# Nanobody substitutions at the interface with uL18

The target is the bacterial large ribosomal subunit protein uL18.

Target sequence: MKVKIGKHTSDRKANRLKKKIRIRKTVTGTAERPRLCVFRSGKHMYAQIINDVDGTTLVAVSSLGNEDKSGIELAKHVGVEAAKAATSKKITSVVFDRNGYLYHGRIKSLAEGAREGGLNF

Starting nanobody, numbered sequentially along the chain: EVQLVESGGGLVQPGGSLRLSCAASDYTITFEDMGWYRQAPGKGREFVAAIPRSGITFYADSVKGRFTISRDNSKNTVYLQMNSLRAEDTAVYYCAASARTRGGKTYWGQGTQVTVSS

Backbone model:
């Protein structure tokens, strides 16, 4: 006996996606544990470390102008640079905000680079 | 070949303002990311600000709140409004832009000097 997937199944998938987006939107950074937020544009990656309590951006890095690396390697480099900048300001613990992107590919690589560079999350 | 041409640099007193512009010589290129870097004497090139085509802005900590980046896609032009200038902002400012096509090649301007001095 074969059960067909109907509109109710589609609504459940949509609701799970909405919940996933809502959870990501509630990630909040503080002075002690600021938010590491990522952004992907074309071939380039951006990262910010934000204190959401006072709206301060503590670190911002961009891959724009980097001609030596691409793809996964470039994303990892951005993560390492974000971590280096953070640790020079004595920030070692962050809350990771994947900004609605799935945790794989360039997003995952950036996170791994940030961990290699000394950030805990 | 495509050239990015910066303008608007100059000598200004501390606390003053300057507005930099950077335009492509060839309007047929579509840029995805545009931004500014600077290089002070004896130092490496430092990120200042970037603005992807989406319009979301990114700033180095040292300039946030004082500098504003913007772009006009119809003119392939990026701007940097620099307010409350300080001596440590003295540098050659370089425009950078990555093509959306053409292998994602990054183009650089020749730089424009900004000097903040009494």
């Amino acid at each position: 006996m074969k059960v067909k997937i109907g509109k109710h199944t589609s609504d459940r998938k949509a609701n799970r996606l909405k919940k996933k987006i809502r959870i990501r939107k509630t990630v909040t950074g503080t002075a002690e544990r600021p938010r590491l937020c990522v952004f992907r544009s074309g071939k380039h990656m951006y990262a910010q470390i934000i204190n959401d309590v006072d709206g301060t951006t503590l670190v911002a890095v961009s891959s724009l102008g980097n001609e030596d690396k691409s793809g996964i390697e470039l994303a990892k480099h951005v993560g390492v640079e974000a971590a280096k900048a953070a640790t020079s300001k004595k920030i070692t613990s962050v809350v990771f905000d994947r900004n609605g992107y799935l945790y794989h590919g360039r997003i995952k690589s950036l996170a791994e680079g940030a961990r290699e560079g000394g950030l805990n999350f | 070949e495509v050239q990015l041409v910066e303008s608007g640099g100059g000598l200004v007193q501390p606390g003053g303002s300057l507005r930099l512009s950077c335009a492509a010589s060839d309007y047929t290129i579509t840029f995805e990311d545009m931004g500014w870097y600077r290089q002070a004497p004896g130092k490496g090139r430092e990120f200042v600000a970037a603005i992807p085509r989406s319009g979301i802005t990114f700033y180095a900590d040292s300039v946030k709140g004082r500098f504003t980046i913007s772009r006009d896609n119809s003119k392939n032009t990026v701007y940097l409004q620099m307010n409350s200038l300080r001596a440590e902002d003295t540098a050659v400012y370089y425009c950078a832009a990555s093509a959306r096509t053409r292998g994602g090649k990054t183009y650089w301007g020749q730089g424009t000097q900004v000097t903040v001095s009494s």

All structures and binding outcomes here are computed predictions, and none comes from an assay.

## Around the target's S41–H44 loop

Round 1 made two substitutions in the starting binder, S54→M in CDR2 and S98→W in CDR3. S54 had grazed the target's F39, and S98 its H44 and L64. The variant was predicted to bind much more weakly. M54 found no lasting partner, while W98 lay against the target's G42, K43 and H44. The indole may have fitted that polar loop poorly, though either substitution could have been responsible. The starting design remained the incumbent, the best design so far.

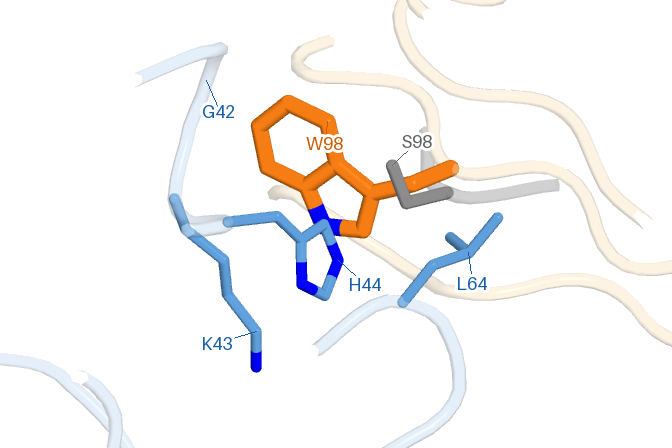
S98→W beside the target's G42, K43, H44 and L64, with the old side chain gray, the new one orange and target residues blue. Throughout, dashed lines are the polar contacts of just the one model drawn; the description keeps to bonds found in a majority of the models.

Round 2 combined E32→D in CDR1 with K105→P in CDR3. E32 had hydrogen-bonded to the target's S41, and K105 had no regular contact. The pair was predicted to boost binding and was carried forward. D32 only brushed the target's G42, and P105 had no steady partner, but CDR3 gained hydrogen bonds: S98 to the target's H44, the G104 backbone to its K43, and T106 to its L64 backbone. Proline may have stiffened CDR3 helpfully, although its effect was not separated from that of the shorter acid.

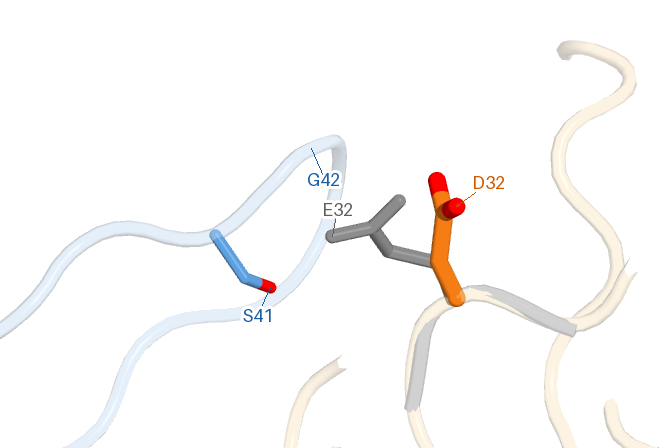
E32→D with the target's S41 and G42.

Round 3 tried A50→S and P52→W in CDR2. A50 had rested on the target's Y46, and P52 on both F39 and Y46. These substitutions were predicted to destabilize the complex severely, and the variant could not be placed reliably on the target. Tryptophan was plausibly too large for the space proline had occupied, and serine added polarity beside an aromatic ring. Neither was kept.

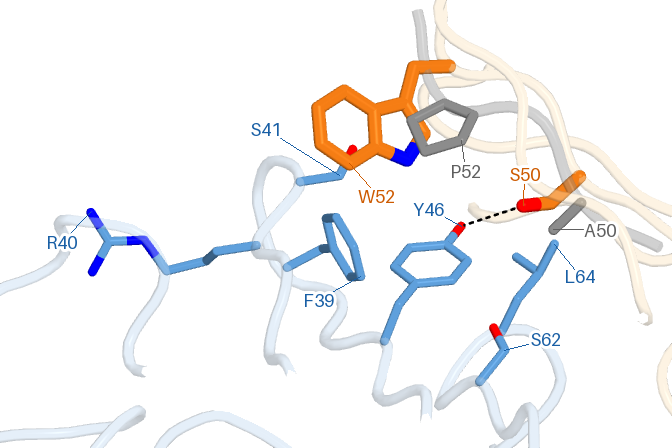
P52→W and A50→S near the target's F39, S41, Y46, S62 and L64.

Round 4 paired D33→H in CDR1 with S98→F in CDR3. D33 had hydrogen-bonded to the target's S41 and Y46 and leaned on H44 and Y46, while S98 had hydrogen-bonded to H44. Predicted binding was far weaker, with no trustworthy binding geometry, so the incumbent stood. Rings had replaced small polar groups at both positions, probably disrupting the hydrogen bonds around this loop.

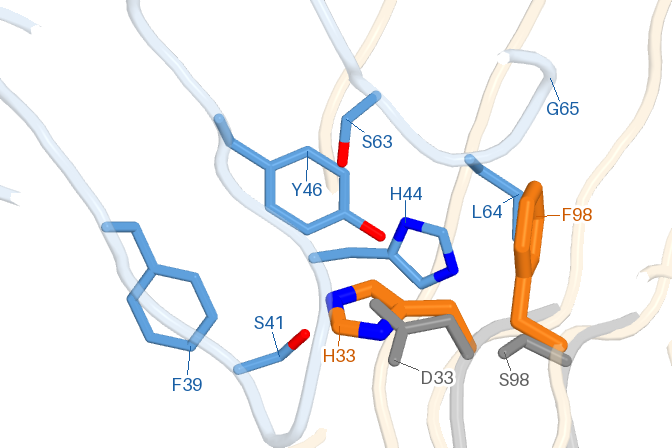
D33→H and S98→F laid onto the incumbent's pose, near the target's S41, H44, Y46 and L64.

Round 5 introduced A99→V and G104→D in CDR3. A99 had lightly touched the target's K43, to which the G104 backbone hydrogen-bonded. The pair was predicted to diminish binding sharply and was dropped. Both contacts survived, but the new aspartate formed no salt bridge with the lysine. The binder's framework Y37 traded its contacts with the target's G65 for a hydrogen bond to the L64 backbone, which the binder's T106 lost. These shifts did not clearly explain so large a penalty; losing glycine's backbone freedom was one possibility.

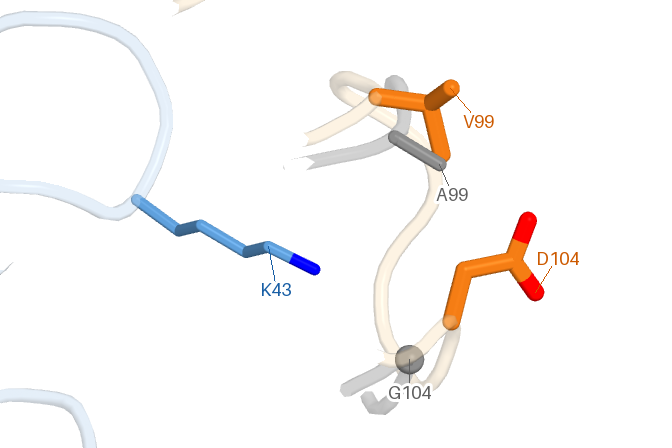
G104→D and A99→V beside the target's K43.

## The target's strand face and L64

Round 6 tested F58→N alone. This CDR2 phenylalanine had lain across the target's F39, Y46 and Q48, all on strands. The variant was predicted to bind far more weakly and was set aside. No dependable pose emerged. A small polar amide presumably could not replace the broad nonpolar surface that the ring had offered to the target's aromatics.

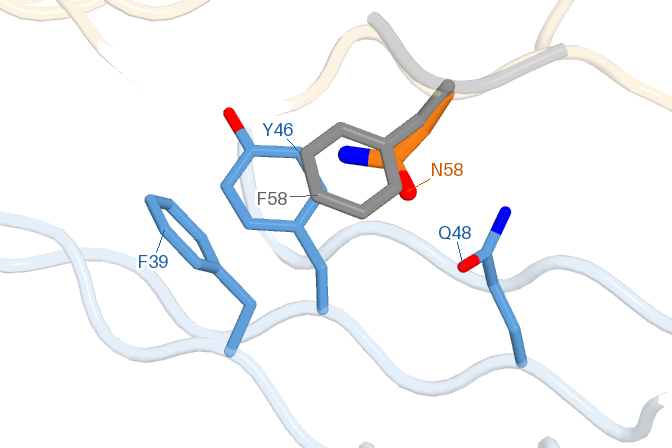
F58→N superimposed on the incumbent's pose, with the target's F39, Y46 and Q48.

Round 7 made A96→L and P105→D in CDR3. A96 had sat against the target's L64, and P105 had no steady contact. Together they were predicted to stabilize the complex, giving a new incumbent. L96 still met L64, and D105 remained unpartnered. The binder's Y37 moved its hydrogen bond from the target's G65 backbone to the L64 backbone, and the binder's K64 switched to the backbone of the target's T57. A50 drew back from the target's Y46. Leucine probably covered L64 better than alanine, though an acid at 105 might also have suited this lysine-rich target.

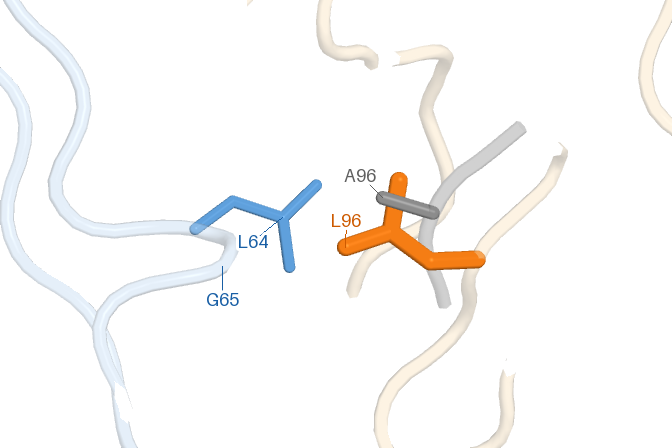
A96→L with the target's L64 and G65.

Round 8 tried D33→R with G103→A. D33 had held its hydrogen bonds to the target's S41 and Y46 while touching H44 and L64, and G103 in CDR3 had skimmed K43. A steep loss of binding was predicted, and the pair was discarded. The modelled placement was uncertain. Arginine reversed the charge and replaced a compact hydrogen-bond acceptor with a long donor, a likely mismatch, although the alanine may have contributed.

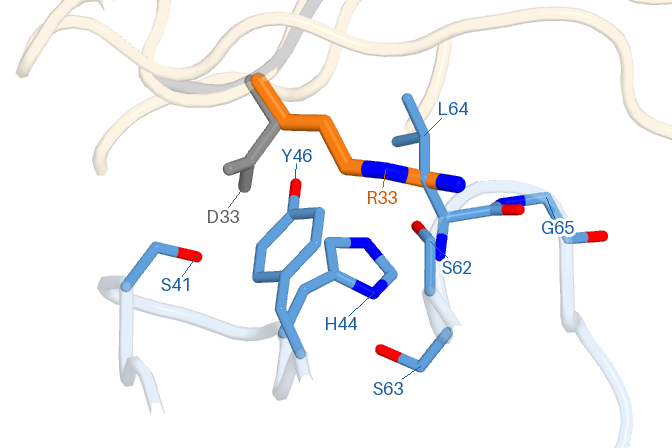
D33→R laid onto the incumbent's pose, near the target's S41, H44, Y46 and L64.

Round 9 changed CDR1 with D32→Y and G35→R. D32 had only brushed the target's G42, and G35 its L64. The variant was predicted to bind much more weakly and was not retained. It had no convincing docked arrangement. A light contact need not mean spare room: arginine may have crowded the target's L64, or tyrosine the loop at G42.

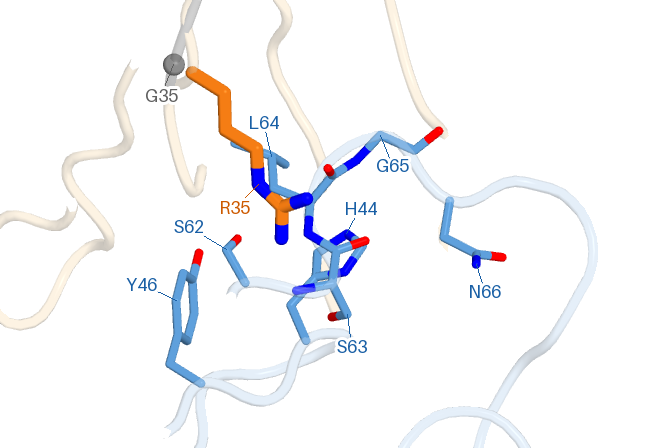
G35→R overlaid on the incumbent's pose, with the target's H44, Y46 and S62–N66 stretch.

Round 10 combined F58→Y and L96→F. F58 had covered the target's F39, Y46 and Q48, and L96 had pressed against L64. The substitutions were predicted to destabilize the complex greatly, leaving the incumbent in place. No reliable pose was found. Both changes looked conservative, but an added hydroxyl or a rigid ring can be hard to accommodate in a close fit, and the pairing left it unclear which mattered.

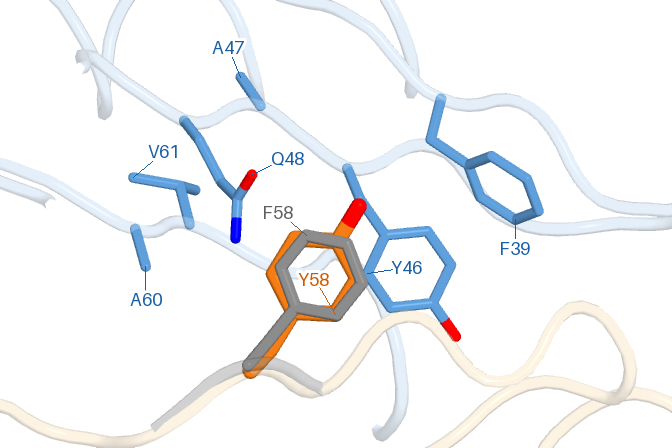
F58→Y laid onto the incumbent's pose, near the target's F39, Y46, Q48 and A60.

## CDR1 and its neighbors at G42 and K43 of the target

Round 11 brought in D32→H and P52→D. D32 had been at the edge of the target's G42, and P52 had nestled against F39 and Y46. Binding was predicted to diminish drastically, and neither substitution was kept. The binder's position could not be established. Placing a carboxylate against aromatic rings was probably costly, and histidine also removed the acid from position 32.

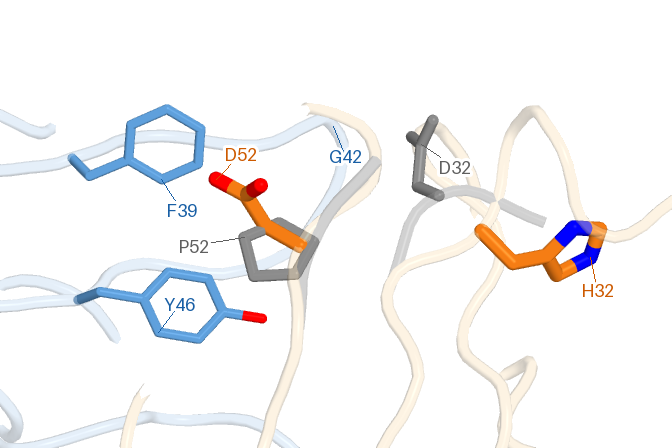
P52→D and D32→H placed on the incumbent's pose, with the target's F39, G42 and Y46.

Round 12 tested D32→G by itself, removing a side chain from a residue that had only grazed the target's G42. The variant was predicted to bind far more weakly and was dropped. G32 made no steady contact, the neighboring D33 lost its packing with the target's H44 and L64, and the framework's W108 left the target's G65. New contacts from the binder's S98 to H44 and R100 to G42 did not compensate. Aspartate may have helped hold CDR1 in shape, or supplied a useful charge near the target's K43.

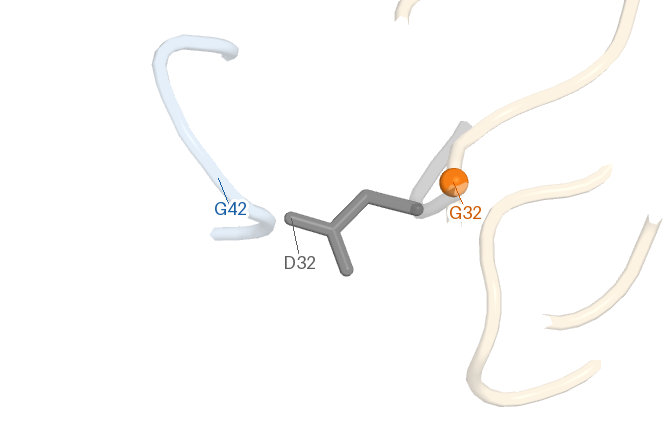
D32→G beside the target's G42.

Round 13 reverted L96→A and added A99→P, both in CDR3. L96 had contacted the target's L64, while A99 by then had no regular partner. The pair was predicted to diminish binding markedly, so the incumbent stayed. A96 no longer held L64, nor did the binder's D33, and P99 merely skimmed the target's K43. The binder's S98 regained its hydrogen bond to H44, and its K64 settled against the target's T57. The loss was consistent with leucine being useful at 96, although proline could also have distorted the loop.

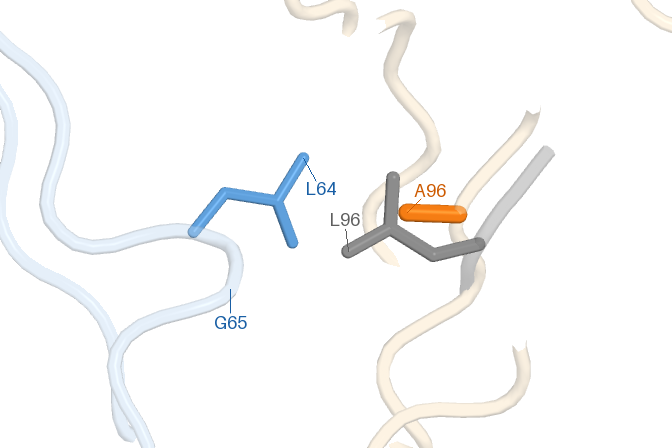
L96→A with the target's L64 and G65.

## CDR2 against the target's F39 and Y46

Round 14 made the single substitution P52→L, where proline had touched both F39 and Y46 of the target. This variant was predicted to bind more tightly and became the incumbent. L52 packed against Y46 alone, while the binder's D33 lost its contact with the target's H44 and G104 lost its backbone hydrogen bond to K43. The contacts therefore did not explain the gain. Leucine may have fitted the tyrosine ring better, or let CDR2 relax.

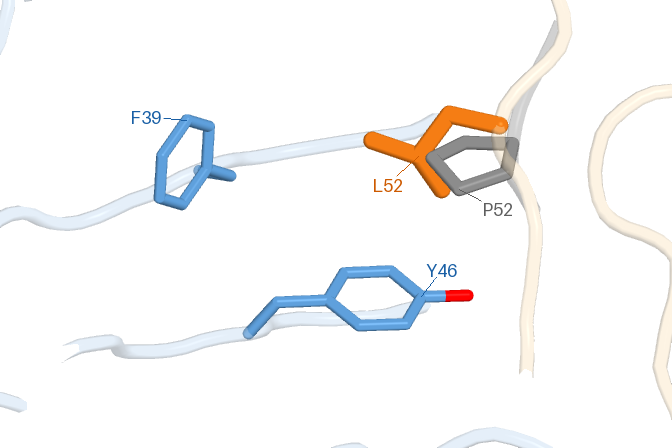
P52→L with the target's F39 and Y46.

Round 15 tried A50→N and L52→M. A50 had been in slight contact with the target's Y46, S62 and L64, and L52 had rested on Y46. The variant was predicted to bind more weakly and was not carried forward. N50 hydrogen-bonded to S62 and touched L64, and M52 reached both F39 and Y46. The cost of partly burying an amide, or of ordering a flexible methionine, may have outweighed these additions.

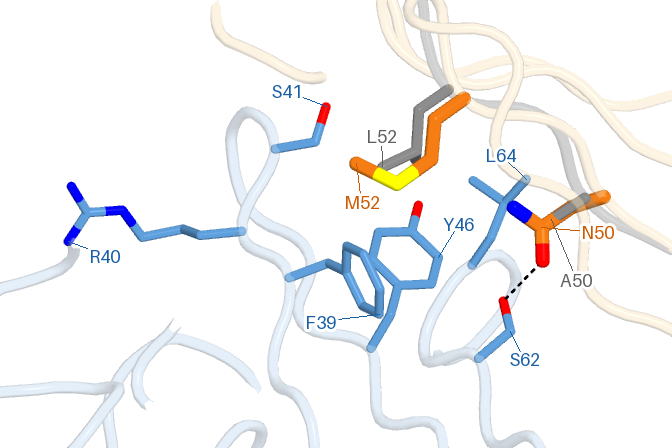
L52→M and A50→N near the target's F39, Y46, S62 and L64.

Round 16 tested L52→Y alone, again replacing the leucine that sat on the target's Y46. It was predicted to destabilize the complex substantially, and leucine stayed. Y52 lay against F39 and S41 instead of Y46. The binder's A50 gained contact with Y46 and S98 bonded to H44, but other links disappeared: D32 to the target's G42 backbone, Y37 to its G65, and the binder's T57 backbone to its Q48. The larger ring seemed to have nudged the binder out of register.

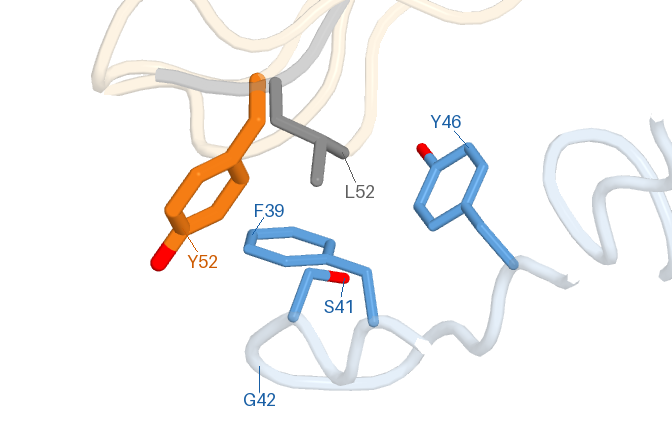
L52→Y near the target's F39, S41, G42 and Y46.

Round 17 paired D33→L with G103→F. D33 had hydrogen-bonded to the target's S41 and Y46 and contacted L64, while G103 had lightly touched K43. Much weaker binding was predicted, and the pair was discarded. The variant yielded no credible pose. Leucine resembles aspartate in shape but cannot accept hydrogen bonds from those hydroxyls, and phenylalanine may also have hindered the CDR3 turn.

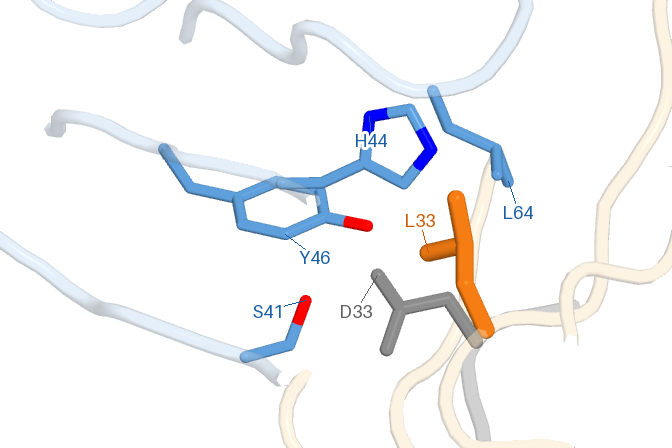
D33→L laid onto the incumbent's pose, with the target's S41, H44, Y46 and L64.

Round 18 made F58→V alone. The ring had by then spanned the target's F39, Y46, Q48 and A60. The substitution was predicted to diminish binding greatly and was not kept. V58 retained Y46 and Q48 but fell short of F39 and A60. Although the binder's A50 gained contact with Y46, its T57 backbone lost the hydrogen bond to Q48, and its K64 lost the one to the target's T57 backbone. Taken with asparagine in round 6, this suggested that the position needed the ring's reach as well as nonpolar character.

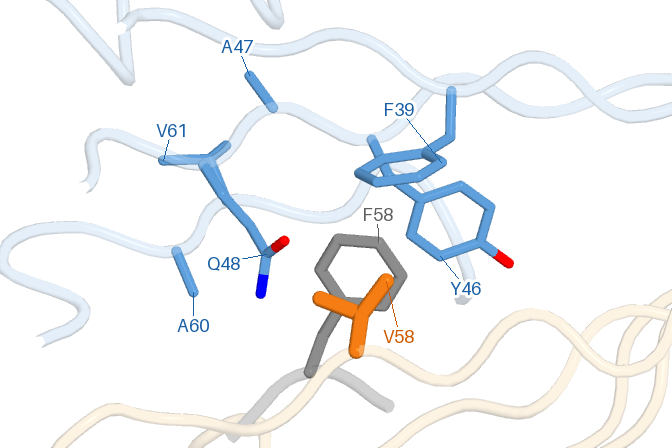
F58→V beside the target's F39, Y46, Q48 and A60.

Round 19 combined D33→T and F58→E. D33 had bonded to the target's S41 and Y46, and F58 had covered F39, Y46, Q48 and A60. The variant was predicted to bind far more weakly, and the incumbent was unchanged. Its placement on the target was unreliable. Threonine removed the carboxylate from a polar site while glutamate put one on a largely nonpolar patch, and either could have been enough.

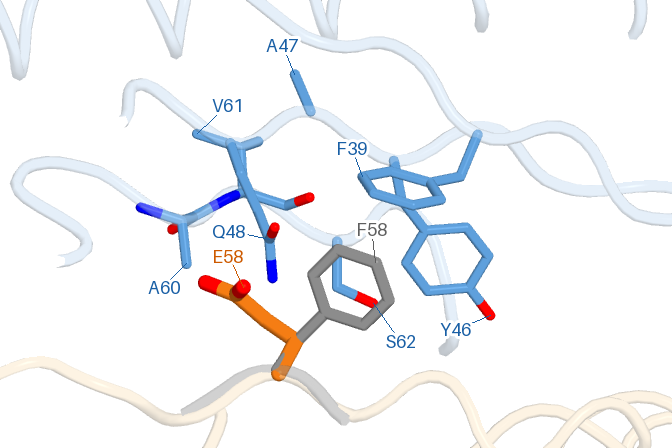
F58→E overlaid on the incumbent's pose, near the target's F39, Y46, Q48 and A60.

## The whole interface

The best design was the incumbent from round 14, which differed from the start by E32→D, P52→L, A96→L and K105→D. It was predicted to bind much more tightly than the starting nanobody, with a confidently modelled interface.

Final sequence: EVQLVESGGGLVQPGGSLRLSCAASDYTITFDDMGWYRQAPGKGREFVAAILRSGITFYADSVKGRFTISRDNSKNTVYLQMNSLRAEDTAVYYCLASARTRGGDTYWGQGTQVTVSS

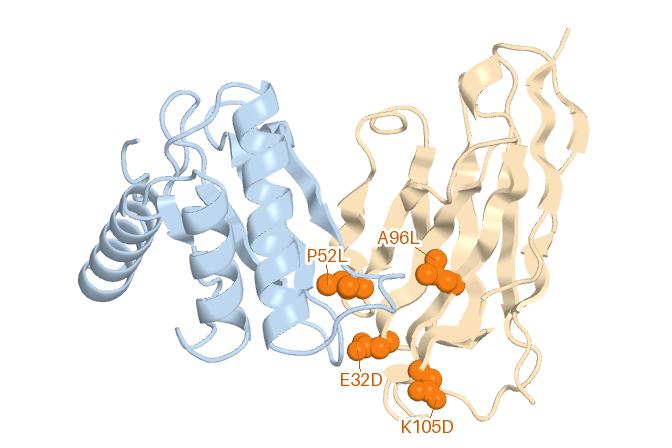
The final complex, with the target pale blue, the binder pale orange and the side chains that differ from the start shown as orange spheres.

The predictions favored nonpolar cover for the target's strand face around F39 and Y46. Phenylalanine at binder position 58 spanned that face, and both single replacements were heavily penalized. At 52, leucine did better than proline or tyrosine, and I56 added contact with the target's F39. A second hydrophobic contact, binder L96 against target L64, was also favored, though it was never tested in isolation.

Beside the target's S41–H44 loop, the predictions favored short acids. The binder's D33 hydrogen-bonded to S41 and Y46, and every variant replacing it fared badly, albeit always with a second substitution. D32 bonded to the target's G42 backbone, and glycine could not stand in for it.

The framework supplied contacts that were never varied directly. The binder's Y37 and W108 held the target's L64, G65 and E67, its F47 met S62, its D61 formed a salt bridge with K89, and its K64 bonded to the target's T57 backbone.

The predictions argued against smaller or polar residues at binder position 58, large rings at 52, and loss of the acid at 32 or 33. Less directly, they disfavored polar residues at 50, aromatics at 98, and side chains in place of the glycines at 35, 103 and 104. Extra contacts alone were a poor guide, since several variants gained them while predicted binding fell. The favored binder kept short acids at the polar loop, a phenylalanine across the strands, and leucines against the target's Y46 and L64.